Changing a small helical binder for an ANTAR domain protein

The starting design is a minibinder of four helices, modelled against an ANTAR domain-containing protein from Actinomycetes. Every structure and outcome here is a computed prediction, not a measurement.

Target: MADTATIGILQERAVRHGETLSEQLQTALNSRVTIEQAKGVLAVTGGLSMNDAFTALRAYARSHNLMLGNVARALAERKLDPALLLPRRDHTS

Starting design: SNLLERALLKRILQAAAKEFEYAEKNPSQYVNVDELLGLLMKFPSVKKEARKYFKQFRKAKNIKEEAKVIKGAKKFAKEALKELN

Predicted complex (target, then binder):
Amino acid sequence: MADTATIGILQERAVRHGETLSEQLQTALNSRVTIEQAKGVLAVTGGLSMNDAFTALRAYARSHNLMLGNVARALAERKLDPALLLPRRDHTS
Amino acid sequence: SNLLERALLKRILQAAAKEFEYAEKNPSQYVNVDELLGLLMKFPSVKKEARKYFKQFRKAKNIKEEAKVIKGAKKFAKEALKELN
């Protein structure tokens, strides 16, 4: 016989899990705007083209094993220093 | 399968198919491929396939290689969605 309280706990966990995944889905869908904002931050800060800004975002995300959208959000929210993603233009002299 | 879990998976697959198609057509502009594959990896029924495309996407060295992975991921999402219906 299934315990009524146990069934209630499993149903509550499923709803909570679903709400978390629904929020994560919405965040992923909002990434279109967020990545453009992050590319803009890098383009202005580092004098990069929008394509070079994307390349820098991608490289940083890959090297740190991070989702591209999370890096973009951190930049857009000013929680990540854009200088960490910029190529070292003065290094070659 | 759990009705709530199935409904969530269906929503994510529908969104992923659309977003992968958009990403395929608009390289370097809107990229949420790894985020959506990561969400799909949380569902046992599609986890292995989603993880395969996630790893391929993370290994891709350039936009051209990414586009090939995105095309495969799009096909996977559409086929998985058919299996739910």

The binder's first two helices lie along target Leu21, Leu25, Ala28 and Leu29, and the loop between them reaches target Ile35, Phe54 and Leu68. The later helices meet target Arg58, Arg62 and Met67. Each trial alters the working design, the best so far, and all changed residues are the binder's.

What happens with Ile12 to Ala, Ala15 to Leu, Glu19 to Pro and Glu35 to Gln? Ile12 touches target Leu25, Ala15 and Glu19 touch Leu29, and the glutamates pair with target Arg32 and Arg73, respectively. The variant ranks far lower, with no reliable pose. Proline may disrupt the first helix, though no change is isolated.

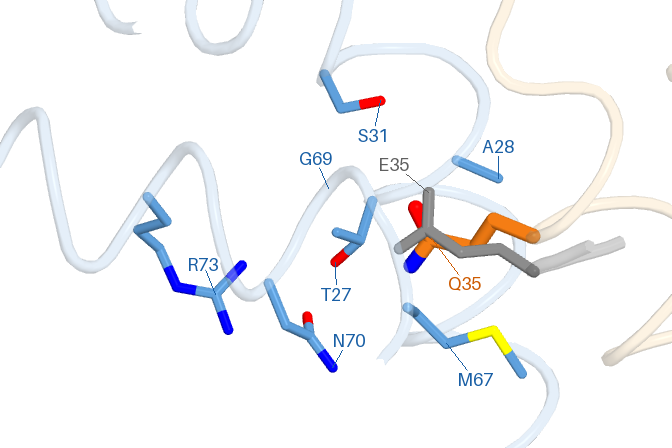
Glu35 to Gln near target Ser31, Met67 and Arg73, with the old side chain gray, the new orange and target residues blue. Throughout, dashed lines are the polar contacts of just the one model drawn; the text goes by what most predictions agree on, which may be fewer bonds.

How do Phe57 to Tyr, Asn62 to Asp and Glu66 to Asp fare? Phe57 rests on target Arg62, Asn62 grazes target Arg58, and Glu66 forms salt bridges with both. The variant ranks higher and becomes the working design. Tyr57 also reaches target Leu68, Asp66 keeps the bridges, and added negative charge plausibly suits these arginines.

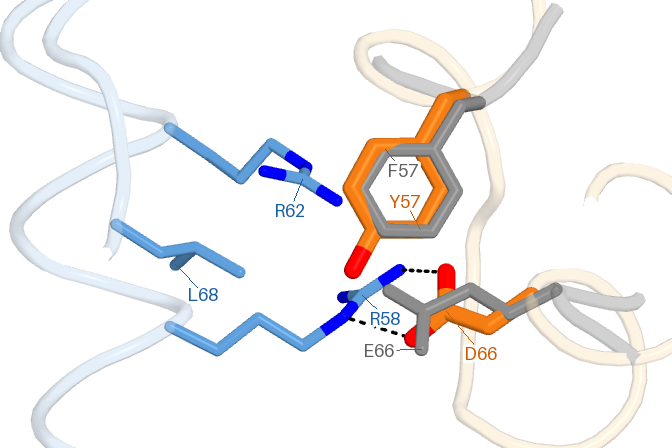
Glu66 to Asp and Phe57 to Tyr with target Arg58, Arg62 and Leu68.

What about Gln29 to Ser, Tyr57 to Phe and Glu79 to Lys? Gln29 skims target Ile35, Glu36 and Lys39, Tyr57 meets target Arg62 and Leu68, and Glu79 has no lasting contact. The ranking is essentially level, so the working design stays. Phe57 keeps its backbone hydrogen bond to Arg62, suggesting that the hydroxyl is dispensable.

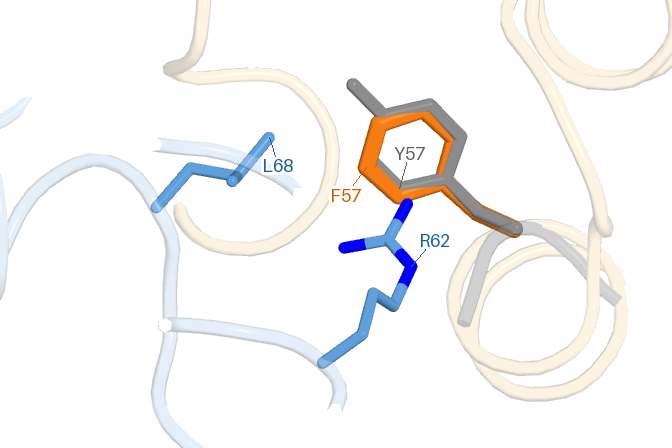
Tyr57 to Phe with target Arg62 and Leu68.

Where do Glu5 to Asp, Leu8 to Met and Leu39 to His lead? Glu5 hydrogen-bonds to target His17, Leu8 touches target Gly18 and Leu21, and Leu39 covers target Gln24 and Leu25. The variant underperforms badly in silico. Asp5 loses His17, Met8 loses Gly18 and His39 loses Leu25, whose greasy surface probably suits histidine poorly.

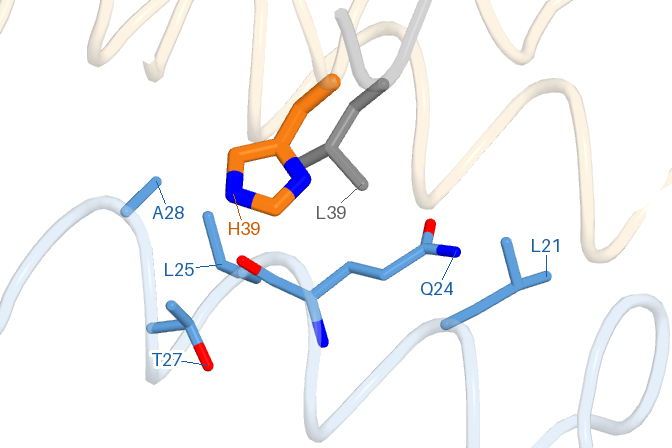
Leu39 to His with target Leu21, Gln24 and Leu25.

What follows from Glu19 to Asp, Glu35 to Lys and Leu39 to Met? These positions contact target Leu29, Arg73 and Leu25, respectively. The variant is less likely to bind, by the model. Met39 keeps its neighbors, but Asp19 hardly reaches Leu29. Lys35 hydrogen-bonds to target Asn70 yet sits near Arg73, a likely repulsion.

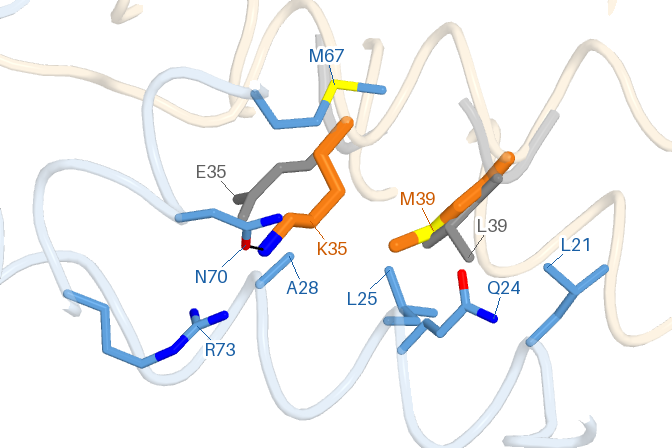
Glu35 to Lys and Leu39 to Met with target Leu25, Asn70 and Arg73.

How does the model treat Tyr22 to Phe, Ser28 to His, Tyr30 to Ala and Glu35 to Gln? Tyr22 now has no steady partner, Ser28 meets target Lys39 and Phe54, Tyr30 leans on target Arg32, and Glu35 pairs with target Arg73. The set is computed to be favorable and is carried forward. Phe22 takes over against Arg32, His28 adds target Asn51, and Gln35 hydrogen-bonds to target Ser31. The Arg73 salt bridge appears unnecessary.

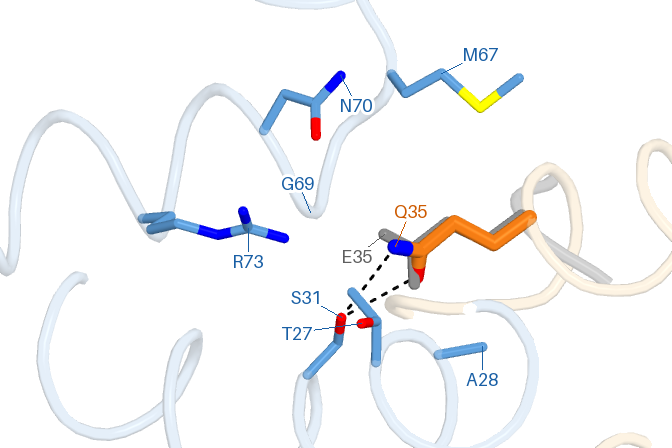
Glu35 to Gln with target Ala28, Ser31 and Arg73.

What comes of Ser1 to Ile, Val31 to Asp, Leu36 to Val and Asp62 to Tyr? Ser1 is free, Val31 nestles among target Ser31, Arg32, Ile35 and Leu68, Leu36 touches target Ala28, and Asp62 has a backbone bond to target Arg58. The variant ranks much lower. Asp31 bridges to target Arg32 and Lys39 but approaches Glu36, while Val36 loses Ala28. Repulsion and lost packing may outweigh the bridges.

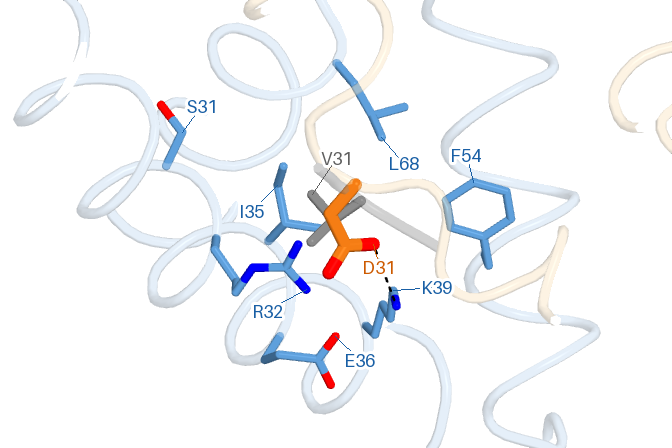
Val31 to Asp with target Arg32, Ile35, Glu36 and Lys39.

And Pro27 to Leu, Asp34 to Phe and Asp66 to Asn? Pro27 brushes target Phe54, Asp34 touches target Met67 and bonds to the Leu68 backbone, and Asp66 bridges target Arg58 and Arg62. These changes are predicted to destabilize the complex greatly, leaving no trustworthy pose. Removing the acids may cost important polar anchors.

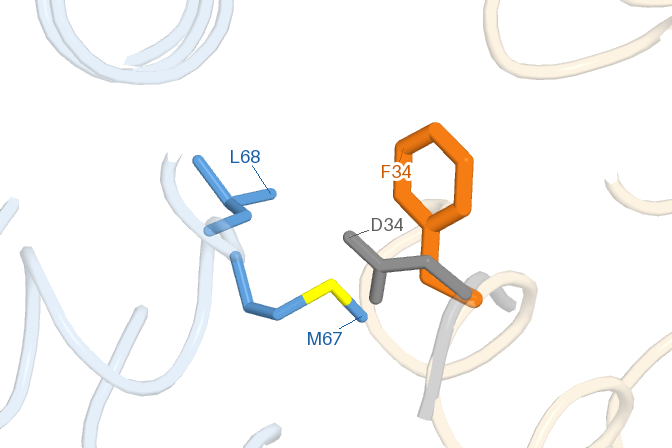
Asp34 to Phe with target Met67 and Leu68.

What do Ala30 to Lys, Phe54 to Met and Asp66 to Ala do? Ala30 grazes target Phe54 and Leu68, binder Phe54 touches target Met67, and Asp66 holds the arginine pair. The variant ranks far lower, and its placement is uncertain. Losing the charge at 66 is again a suspect.

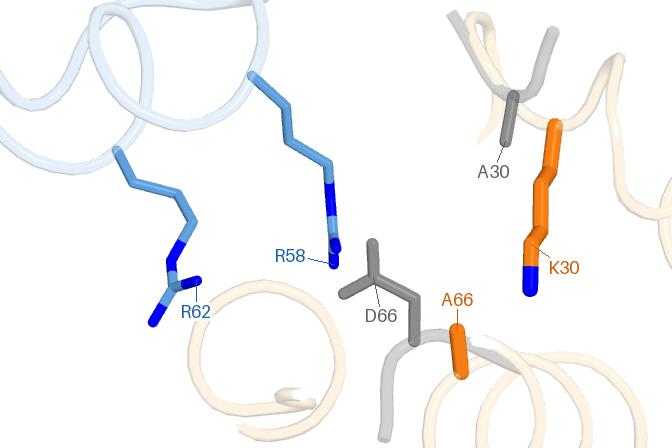
Ala30 to Lys and Asp66 to Ala with target Arg58 and Arg62.

What is the effect of Leu39 to Lys, Phe54 to Leu and Lys61 to Arg? Leu39 covers target Leu21, Gln24 and Leu25, binder Phe54 meets target Met67, and Lys61 skims target Arg58. The set is computed to be strongly unfavorable. Lys39 retains only Leu25 and Leu54 loses Met67, so reduced hydrophobic contact is a plausible cause.

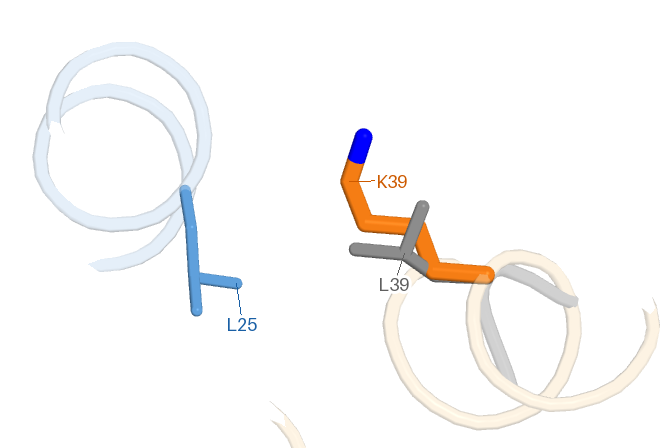
Leu39 to Lys with target Leu25, the old binder laid onto the new pose.

How does Val31 to Ser fare alone? The valine sits against target Ser31, Arg32, Ile35 and Leu68. The variant outperforms the working design in silico and replaces it. The serine gives up Leu68 but hydrogen-bonds to target Ser31 through both side chain and backbone. A small hydroxyl seems to suit this partly polar site.

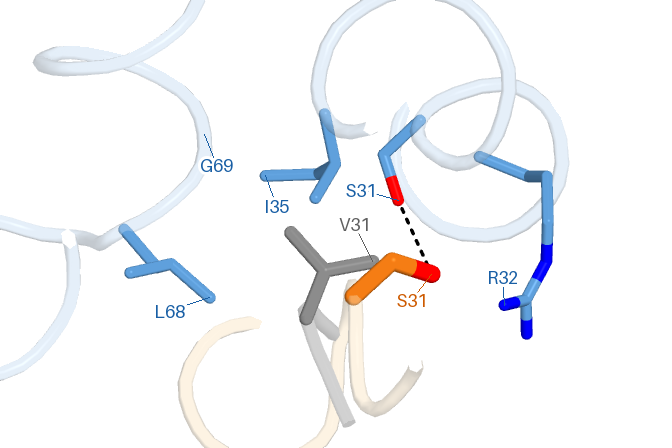
Val31 to Ser with target Ser31, Arg32, Ile35 and Leu68.

What about Gln29 to Ser, Asn32 to Ala, Asp62 to Asn and Ile63 to Pro? Gln29 is peripheral, Asn32 bonds to the backbone of target Ala28, Asp62's backbone bonds to target Arg58, and Ile63 touches target Phe54. The variant is far less likely to bind, by the model. Ala32 loses its bond, Pro63 leaves Phe54, and the hydrogen bonds to target Ser31 vanish. Proline may distort the last helix.

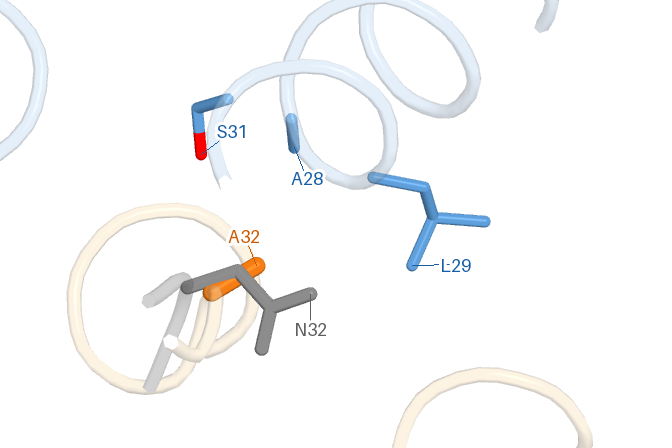
Asn32 to Ala with target Ala28, Leu29 and Ser31.

Where do Gln29 to His, Ser31 to Tyr and Asn32 to Ala land? Gln29 skims target Arg32, Glu36 and Lys39, binder Ser31 bonds to target Ser31, and Asn32 bonds to target Ala28. The ranking is about unchanged, and the working design stands. Tyr31 reaches target Phe54 and hydrogen-bonds to Glu36 and Lys39, perhaps offsetting the bonds lost at 31 and 32.

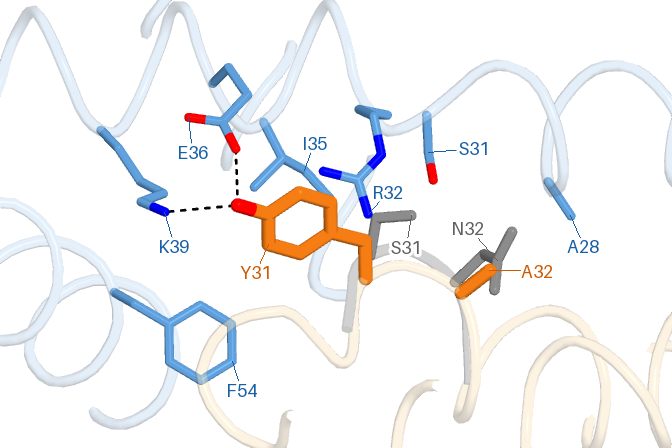
Ser31 to Tyr and Asn32 to Ala with target Ala28, Glu36, Lys39 and Phe54.

What results from Glu5 to Ile, Arg58 to Ala, Asp62 to Glu and Asp66 to Met? Glu5 bonds to target His17, binder Arg58 to target Asn65 and the backbones of Ala61 and Leu66, and the aspartates engage target Arg58. The variant ranks lower. These polar links disappear, and Met66's new contact with target Phe54 apparently cannot compensate.

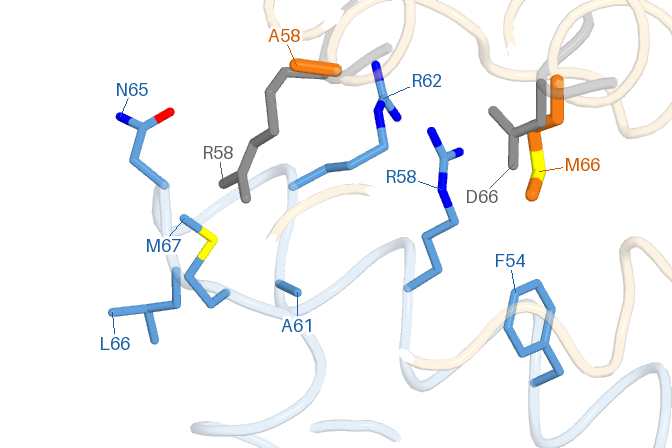
Arg58 to Ala and Asp66 to Met with target Phe54, Arg58, Ala61, Asn65 and Leu66.

How about Ala30 to Ser, Lys42 to Pro, Tyr57 to Phe and Arg58 to Lys? Ala30 is marginal, Lys42 bonds to target Gln24, Tyr57 rests on target Arg62, and Arg58 links target Ala61, Asn65 and Leu66. The set is predicted to destabilize the complex. Pro42 trades Gln24 for target His17 and Leu21, and Lys58 keeps only the Leu66 bond. Either could contribute.

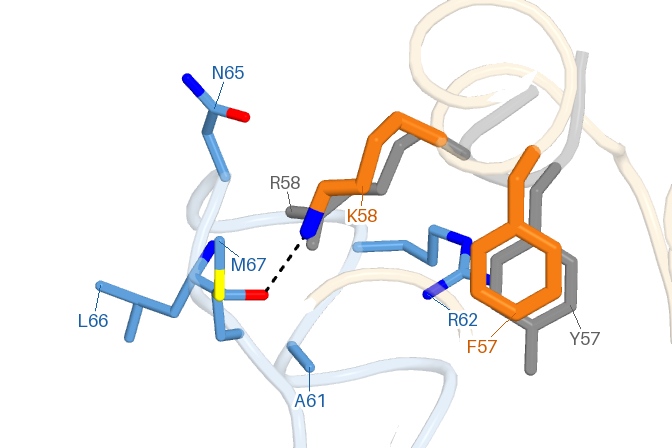
Arg58 to Lys and Tyr57 to Phe with target Ala61, Arg62, Asn65 and Leu66.

What does Arg58 to Leu do by itself? The binder's arginine bonds to target Ala61, Asn65 and Leu66 while lying near the like-charged Arg62. The variant ranks far lower, with no dependable pose. Leucine's side chain cannot donate hydrogen bonds, which probably matters, though the contacts do not explain why the set containing alanine suffered less.

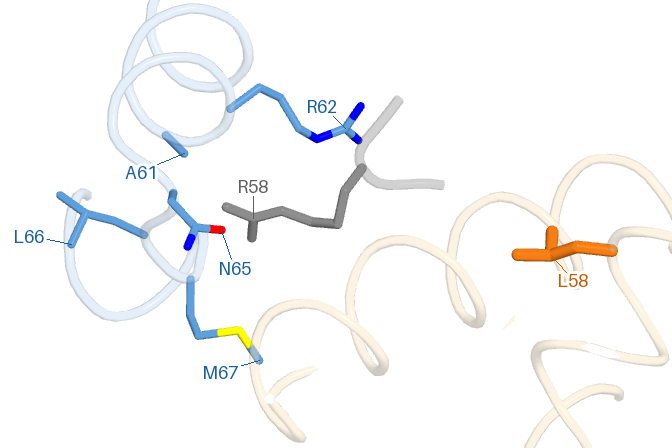
Arg58 to Leu with target Ala61, Asn65 and Leu66, the variant laid onto the earlier design's pose.

The best design overall ranks far above the start and has a confidently predicted interface. It carries Phe22, His28, Ala30, Ser31, Gln35, Tyr57, Asp62 and Asp66.

Final design: SNLLERALLKRILQAAAKEFEFAEKNPHQASNVDQLLGLLMKFPSVKKEARKYFKQYRKAKDIKEDAKVIKGAKKFAKEALKELN

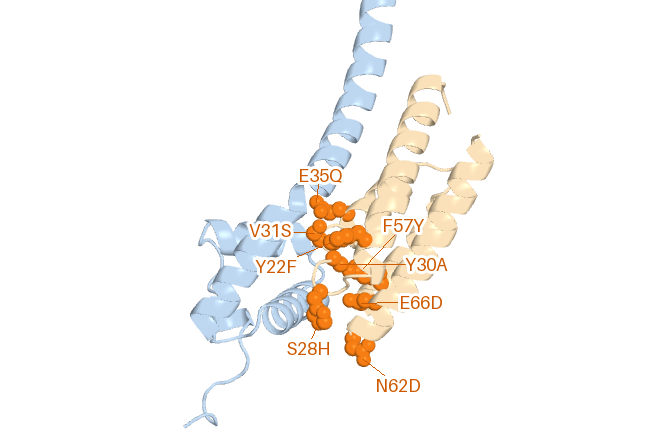
The final complex, with the target pale blue, the binder pale orange and side chains that differ from the start as orange spheres.

The predictions favor hydrophobic side chains at binder positions 8, 12, 36 and 39 along the target's Leu21 to Ala28 stretch, phenylalanine at 54 against target Met67, and an aromatic ring at 57 against target Arg62. They also favor an acid at 66 for the target's arginine pair, Asp34 for the target Leu68 backbone, and neutral Gln35. The clearest evidence, from single changes, supports serine over valine at 31 and arginine over leucine at 58. On weaker evidence from grouped changes, they disfavor helix prolines, aspartate at 31, lysine at 35, and histidine or lysine at 39.